The patch this binder covers lies along one edge of its target, a sensor histidine kinase from Bacillota, and the sequence here may be just one domain of that protein. The patch takes in the exposed face of a helix, the loop after it and a neighbouring strand, mixing oily side chains with polar and acidic ones. The binder is a helical miniprotein of 83 residues.

Target sequence: MVDELRHLSKYDSERTKLELANIRLDELLESIIYNYQVQAFEKNIEIHSQIEPVIALVDEKKFSQVLINLLSNAIKYTNVGGVITVMCHSDEQHIYIKVVDNGIGIPEVDLKHIFERFYRVDKSRSKETGGIGVGLTIAKSIVEAHGGLLSVKSEVGIGSEFMIQLKII

Starting binder sequence: SEFLLPHLEEQIERLRNLPPGEKRAFYDRLVRFLRQMARLEGIPASEMLDAMARAGPGEMERALREFLEFLRRVFEERRRRQQ

The target's helix presents Glu30, Tyr34, Gln37, Val38, Phe41 and Glu42. Asn44 sits in the loop, and the strand runs from Glu46 to Ser49. At the start, the binder's first helix meets the end of the patch around Phe41 and Glu42, while its second helix lies along the target's helix and reaches over to the strand.

All structures and outcomes here are computed predictions, and none has been measured in a lab. Each trial changes the incumbent, meaning the best binder so far, and is compared with it.

## Trial 1: position 36

With Gln36 changed to Arg, in the binder's second helix, predicted binding is preserved. The glutamine makes a hydrogen bond to the backbone of the target's Ile47. Arginine gives that up to lie against the target's Glu46 and form a salt bridge, a pairing of opposite charges. Meanwhile the binder's Arg32 stops packing against that same glutamate, so gains and losses may cancel. The starting design remains the incumbent.

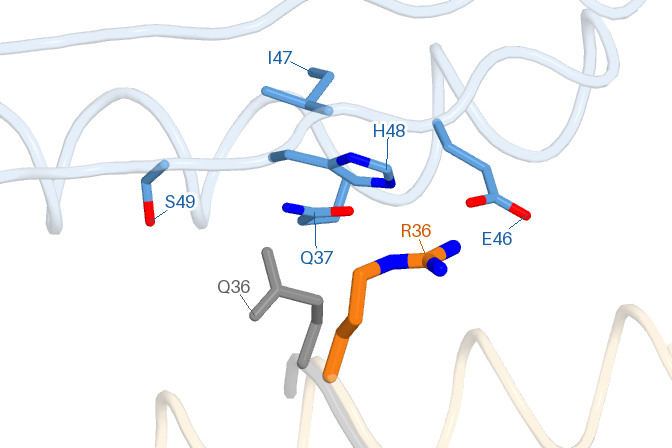
Gln36 to Arg beside the target's Glu46 and Ile47, with the old side chain gray, the new one orange and target residues blue. The close-ups each come from a single predicted structure, whose polar contacts are dashed; the text counts only contacts that most of the models share.

## Trial 2: positions 26 and 32

Next come Phe26 to Ile and Arg32 to Asn, both in the second helix. Predicted affinity: much worse. In the incumbent, Phe26 rests against the target's Phe41, and Arg32 forms a salt bridge with the target's Glu46. The variant has no reliable placement on the target, so its contacts cannot be read. Losing either the ring or the charge could be responsible, and neither change is kept.

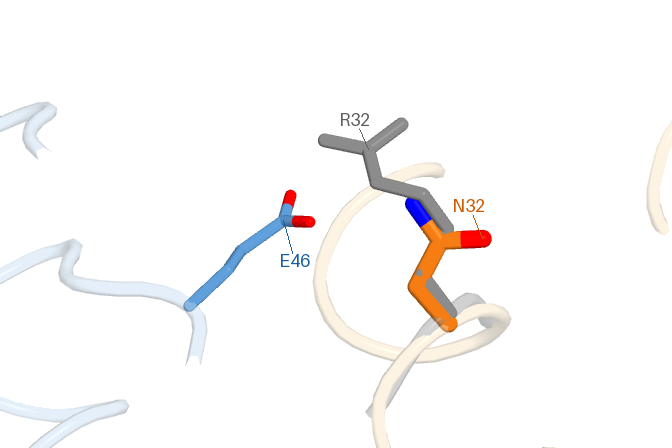
Arg32 to Asn near the target's Glu46, with the variant laid onto the earlier design's pose.

## Trial 3: position 40

The Leu40 to Lys variant is predicted to bind far more weakly. Leu40, in the second helix, nestles among the target's Glu30, Tyr34 and Gln37, and with lysine there the complex becomes uncertain. A nearby glutamate might seem to invite a positive charge, but polar residues also have carbon-rich stretches, which a compact, oily leucine probably covers better. Leu40 stays.

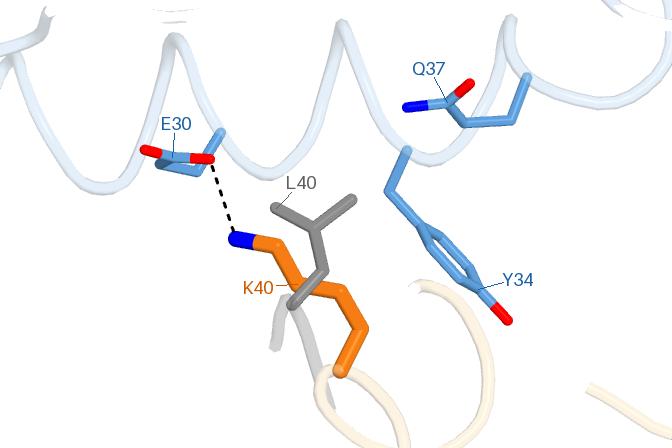
Leu40 to Lys among the target's Glu30, Tyr34 and Gln37.

## Trial 4: positions 30 and 40

With Leu30 to Met and Leu40 to Met, predicted affinity sinks far below the incumbent's. These second-helix leucines hold different places: Leu30 touches the target's Phe41, and Leu40 the group around its Tyr34. No convincing bound arrangement emerges for the variant. Methionine is hydrophobic too, but longer and more flexible, so shape may matter at one or both sites. Both leucines remain.

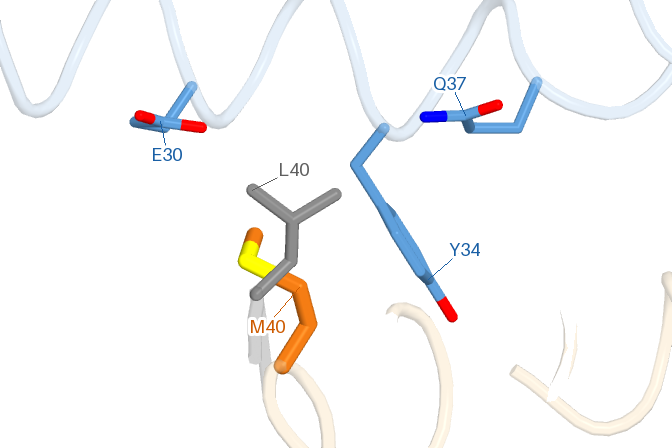
Leu40 to Met beside the target's Glu30, Tyr34 and Gln37.

## Trial 5: position 11

Judged against the incumbent, the Gln11 to Asp variant has a much looser predicted hold. From the first helix, Gln11 lies against the target's Phe41 and hydrogen-bonds to its Glu42. Aspartate is shorter and brings a negative charge toward that glutamate, which could explain why the variant finds no dependable fit. The change is dropped.

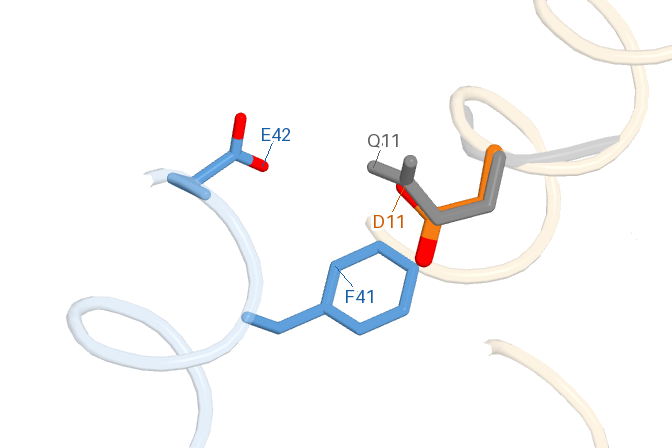
Gln11 to Asp near the target's Phe41 and Glu42, with the variant laid onto the earlier design's pose.

## Trial 6: position 1

Ser1 to Val, in the loop at the binder's very beginning, is a predicted setback. Serine and valine both make a backbone hydrogen bond to the target's Tyr34, so the contacts do not explain the decline. Ser1 is retained.

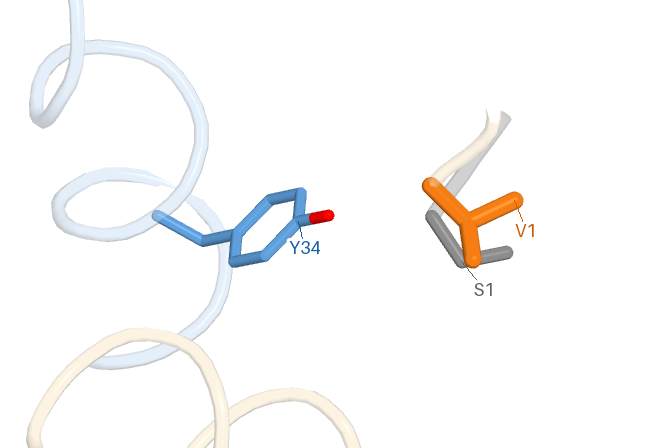
Ser1 to Val next to the target's Tyr34.

## Trial 7: position 41

When the binder's Glu41 is changed to Trp, predicted binding is severely impaired. This second-helix glutamate both leans on the target's Tyr34 and hydrogen-bonds to it. Tryptophan could in principle stack on a tyrosine, yet the variant cannot be placed with confidence. Its rigid double ring may be too bulky for a spot that suits a slender, flexible chain. The incumbent stands.

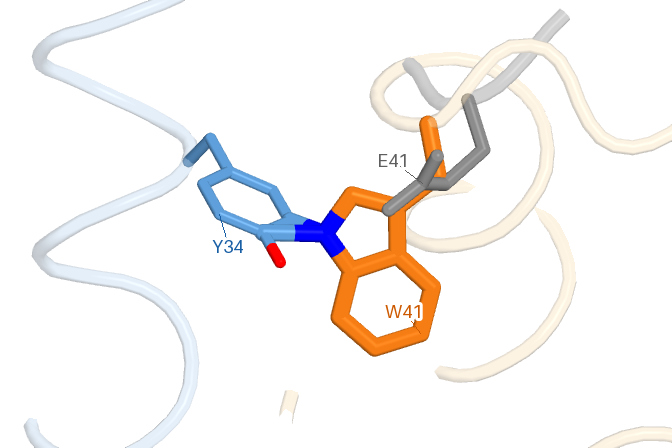
The binder's Glu41 to Trp beside the target's Tyr34.

## Trial 8: position 26

This trial makes one change, Phe26 to Val. Predicted affinity: sharply reduced. The second-helix ring that meets the target's Phe41 gives way to a small branched group, and the binding geometry is no longer well defined. Valine probably cannot reach as far, and it also favors helices less. This suggests that the loss of Phe26 could have been enough to sink trial 2. The phenylalanine stays.

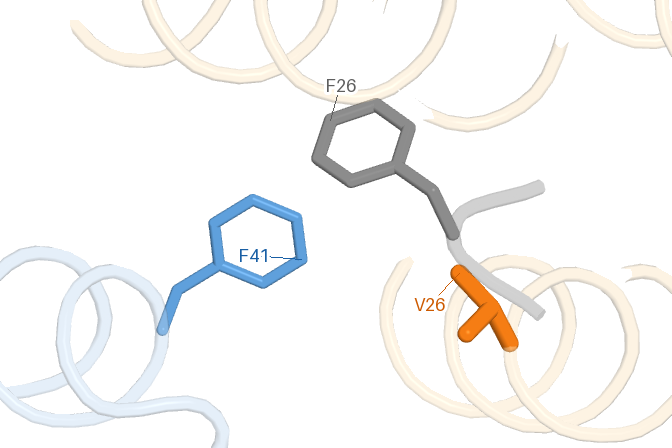
Phe26 to Val near the target's Phe41.

## Trial 9: positions 7 and 32

The variant with His7 to Tyr and Arg32 to Asn is predicted to bind about as well as the incumbent. In the first helix, His7 contacts the target's Val38 and Phe41. Tyrosine keeps both and extends to the target's Glu42, adding packing and a hydrogen bond.

In the second helix, however, the short, neutral Asn32 only grazes the target's Glu46, where arginine had a salt bridge. The binder's Ser1 also loses its backbone bond to the target's Tyr34. A gain may be masking a loss, and the pair is not adopted.

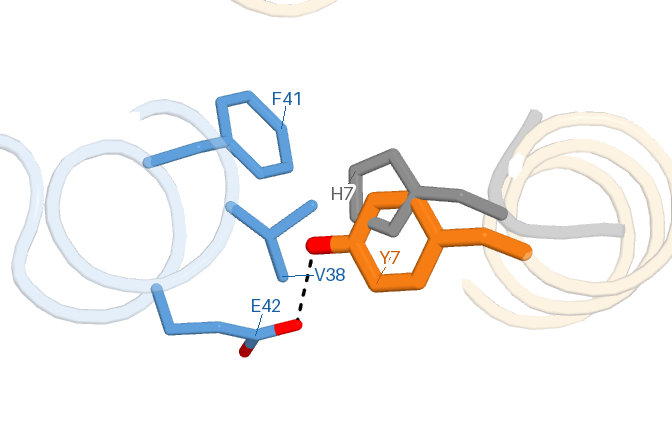
His7 to Tyr against the target's Val38, Phe41 and Glu42.

## Trial 10: positions 26 and 40

With Phe26 to Pro and Leu40 to Phe, predicted affinity falls well below the incumbent's. The variant yields no trustworthy complex. Proline removes the ring that touches the target's Phe41 and may disturb the second helix, since it lacks a backbone hydrogen to donate. Phenylalanine may crowd leucine's place by the target's Tyr34. Given trial 8, position 26 could account for the result alone. Both changes are discarded.

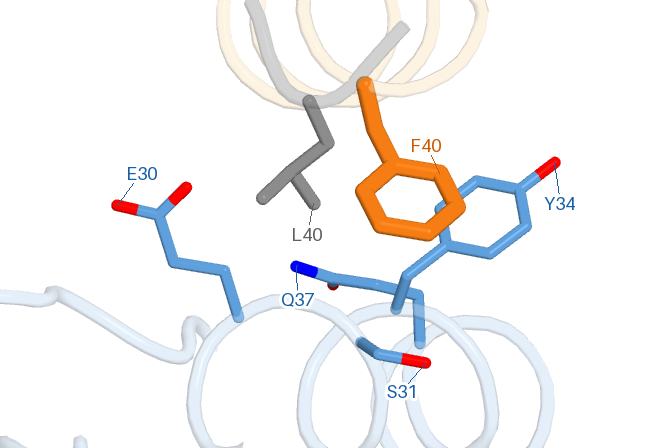
Leu40 to Phe near the target's Glu30, Tyr34 and Gln37.

## Trial 11: position 29

Compared with the incumbent, the Arg29 to Tyr variant is predicted to grip far more loosely. Arg29, in the second helix, packs against the target's Phe41 and Asn44, and hydrogen-bonds to both the Phe41 backbone and Asn44. With tyrosine, the binder has no clear seat. A stiff ring with one hydroxyl probably cannot replace a flexible chain tipped with several hydrogen-bond donors, so Arg29 remains.

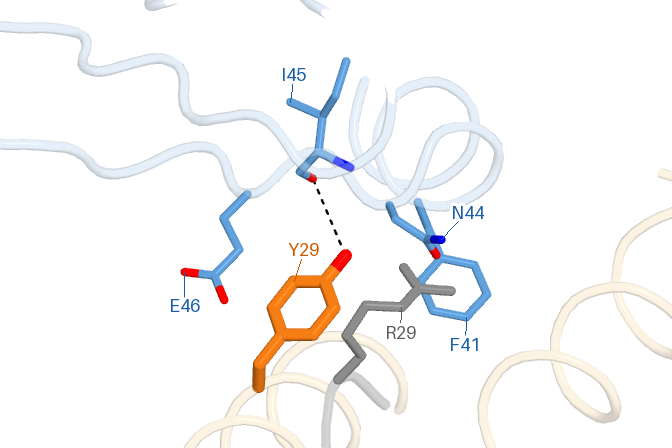
Arg29 to Tyr by the target's Phe41 and Asn44.

## Trial 12: position 7

His7 to Tyr, on its own, is a predicted improvement. As before, the ring preserves histidine's contacts with the target's Val38 and Phe41 while reaching Glu42 and hydrogen-bonding to it. An aromatic ring with a polar tip seems well suited to this border between oily and acidic surface. This time the binder keeps Arg32, which suggests that Asn32 cancelled the benefit in trial 9. The Tyr7 variant becomes the incumbent.

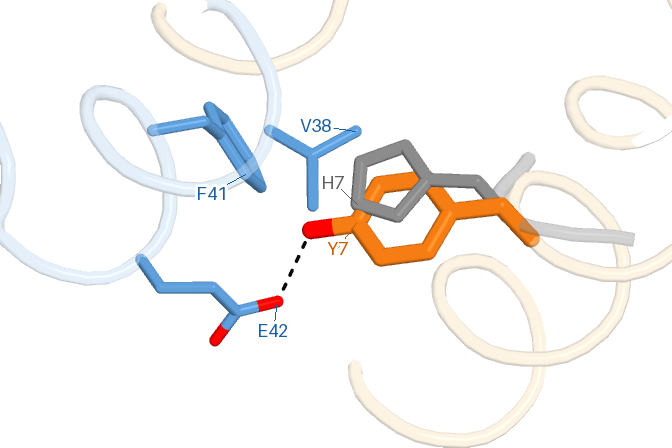
His7 to Tyr alongside the target's Val38, Phe41 and Glu42.

## Trial 13: positions 11 and 26

Under Gln11 to Arg and Phe26 to Ile, predicted binding is badly impaired. Both original residues touch the target's Phe41, one from each of the first two helices, and the variant's position on the target is unresolved. Arginine might have paired with the target's Glu42, but every replacement of Phe26 has come with a steep drop, so this says little about Arg11 itself. Neither change survives.

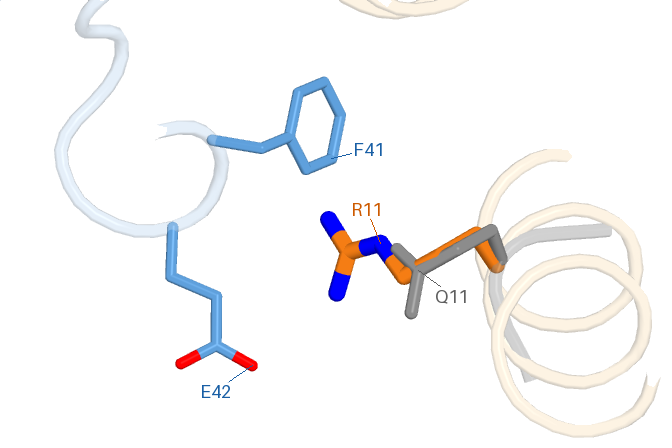
Gln11 to Arg near the target's Phe41 and Glu42.

## Trial 14: positions 41 and 54

Here the binder takes Glu41 to Arg and Arg54 to Asp. Predicted affinity: greatly improved. Arg41 lies against the target's Tyr34, though without the glutamate's hydrogen bond in this structure. Position 54, in the third helix, has no consistent contact with the target before or after.

Elsewhere, the binder's Leu40 gains the target's Ile33, while Arg32 loses its packing on the target's Glu46 and Arg39 its salt bridge to the target's Glu30. Arginine can lie flat on an aromatic ring, and its charge may suit this acidic patch. Still, the contacts do not fully explain so large a gain, and neither change can claim it alone. Both enter the incumbent.

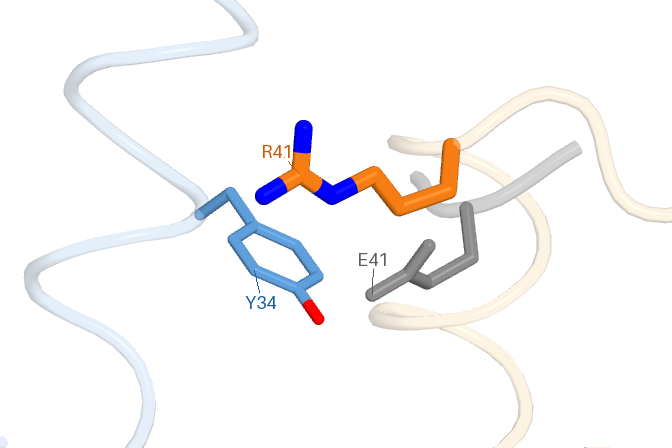
The binder's Glu41 to Arg against the target's Tyr34.

## Trial 15: position 36

The Gln36 to Arg variant, made on the new incumbent, is predicted to bind better. By now the glutamine merely brushes the target's Gln37, Ile47 and His48. Arginine hydrogen-bonds to Gln37, packs on Glu46 and forms a salt bridge with it.

In trial 1, the same change cost a backbone hydrogen bond and Arg32's packing. Both are already gone here, which may be why it now pays off. Arg36 is carried forward.

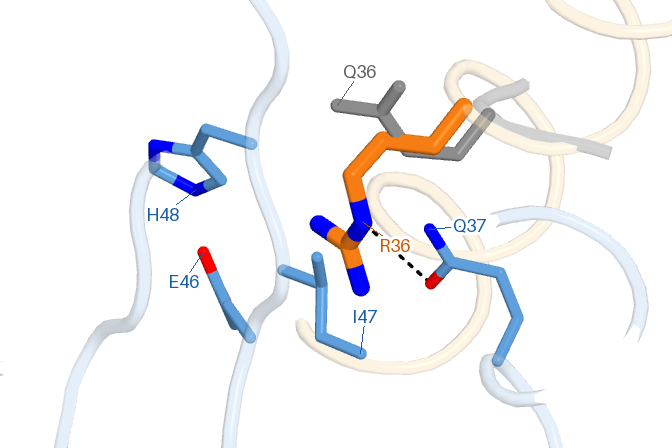
Gln36 to Arg among the target's Gln37, Glu46, Ile47 and His48.

## Trial 16: position 7

With Tyr7 to Arg, predicted affinity drops far beneath the incumbent's. Tyrosine spans the target's Val38, Phe41 and Glu42, whereas the arginine variant settles into no credible pose. Histidine and tyrosine both offer a ring here, so covering Val38 and Phe41 probably matters more than matching the charge of Glu42. Tyr7 stays.

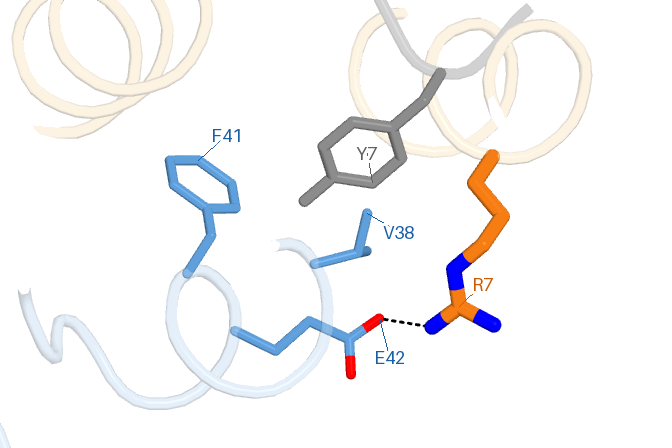
Tyr7 to Arg near the target's Val38, Phe41 and Glu42.

## Trial 17: positions 30 and 32

Set against the incumbent, the variant with Leu30 to Phe and Arg32 to Lys has a looser predicted hold. Phe30 touches the target's Phe41 just as leucine does, but Lys32 loses the salt bridge and hardly reaches the target's Glu46. The binder's Arg36 also loses its salt bridge and hydrogen bond, and Gln11 slips off the target's Phe41. The larger ring may shift the binder, or lysine may lack arginine's reach. Both changes are set aside.

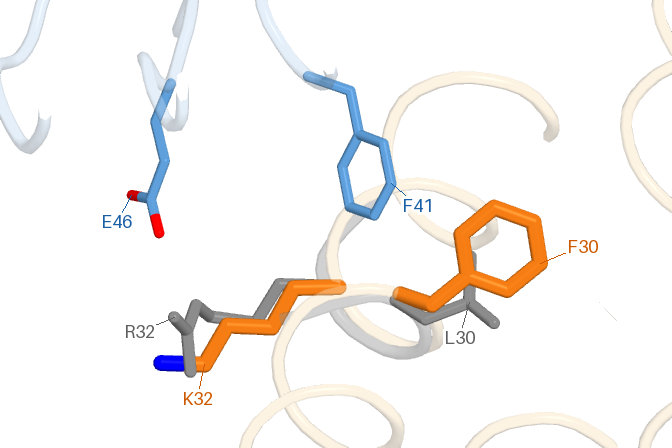
Leu30 to Phe and Arg32 to Lys, with the target's Phe41 and Glu46.

## Trial 18: positions 37 and 41

Met37 to Leu with Arg41 to Glu, both in the second helix, is predicted to be a major setback. Locally, little differs. Leucine touches the target's Tyr34 and Gln37 as methionine does, and glutamate packs on and hydrogen-bonds to Tyr34, as Arg41 now does too.

The losses appear farther away: the binder's Phe3 leaves the target's Tyr34 and Val38, and Arg36 loses its bond to the target's Gln37. A slight repositioning of the binder could explain this. The result fits a useful role for Arg41, but Leu37 may share the blame. The incumbent is unchanged.

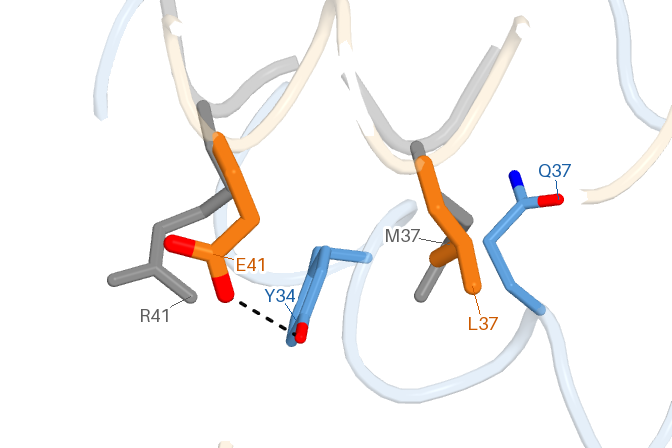
Met37 to Leu and Arg41 to Glu beside the target's Tyr34 and Gln37.

## What this target wants

The best design overall comes from trial 15 and is predicted to bind far better than the starting one. It carries His7 to Tyr, Gln36 to Arg, Glu41 to Arg and Arg54 to Asp.

Final binder sequence: SEFLLPYLEEQIERLRNLPPGEKRAFYDRLVRFLRRMARLRGIPASEMLDAMADAGPGEMERALREFLEFLRRVFEERRRRQQ

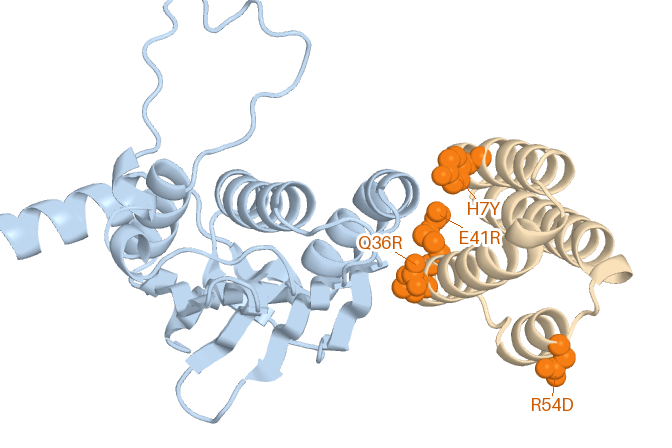
The final complex, with the target pale blue, the binder pale orange and the side chains that differ from the start as orange spheres.

The predictions favor a binder that surrounds the target's Phe41, using Tyr7, Gln11, Phe26, Arg29, Leu30 and Phe33. Position 7 does best with a ring that can also hydrogen-bond to the target's Glu42, position 26 with phenylalanine, and position 29 with an arginine that reaches the target's loop.

Around the target's Tyr34, they favor compact, oily Leu40 and flexible Met37 and Arg41, although Arg41's gain is seen only together with Asp54. Along the acidic edge, they favor arginines at 32 and 36 facing the target's Glu46. The binder's Phe3, Arg14, Phe33 and Arg39 also make contacts, but no trial changes them.

The predictions argue against shrinking Phe26, putting an acid at 11, placing tyrosine at 29 or tryptophan at 41, and replacing Ser1 with valine. They also warn against adding positive charge at 7 or 40 just because a target glutamate is close. On this surface, charge appears to help only where the packing around it is preserved.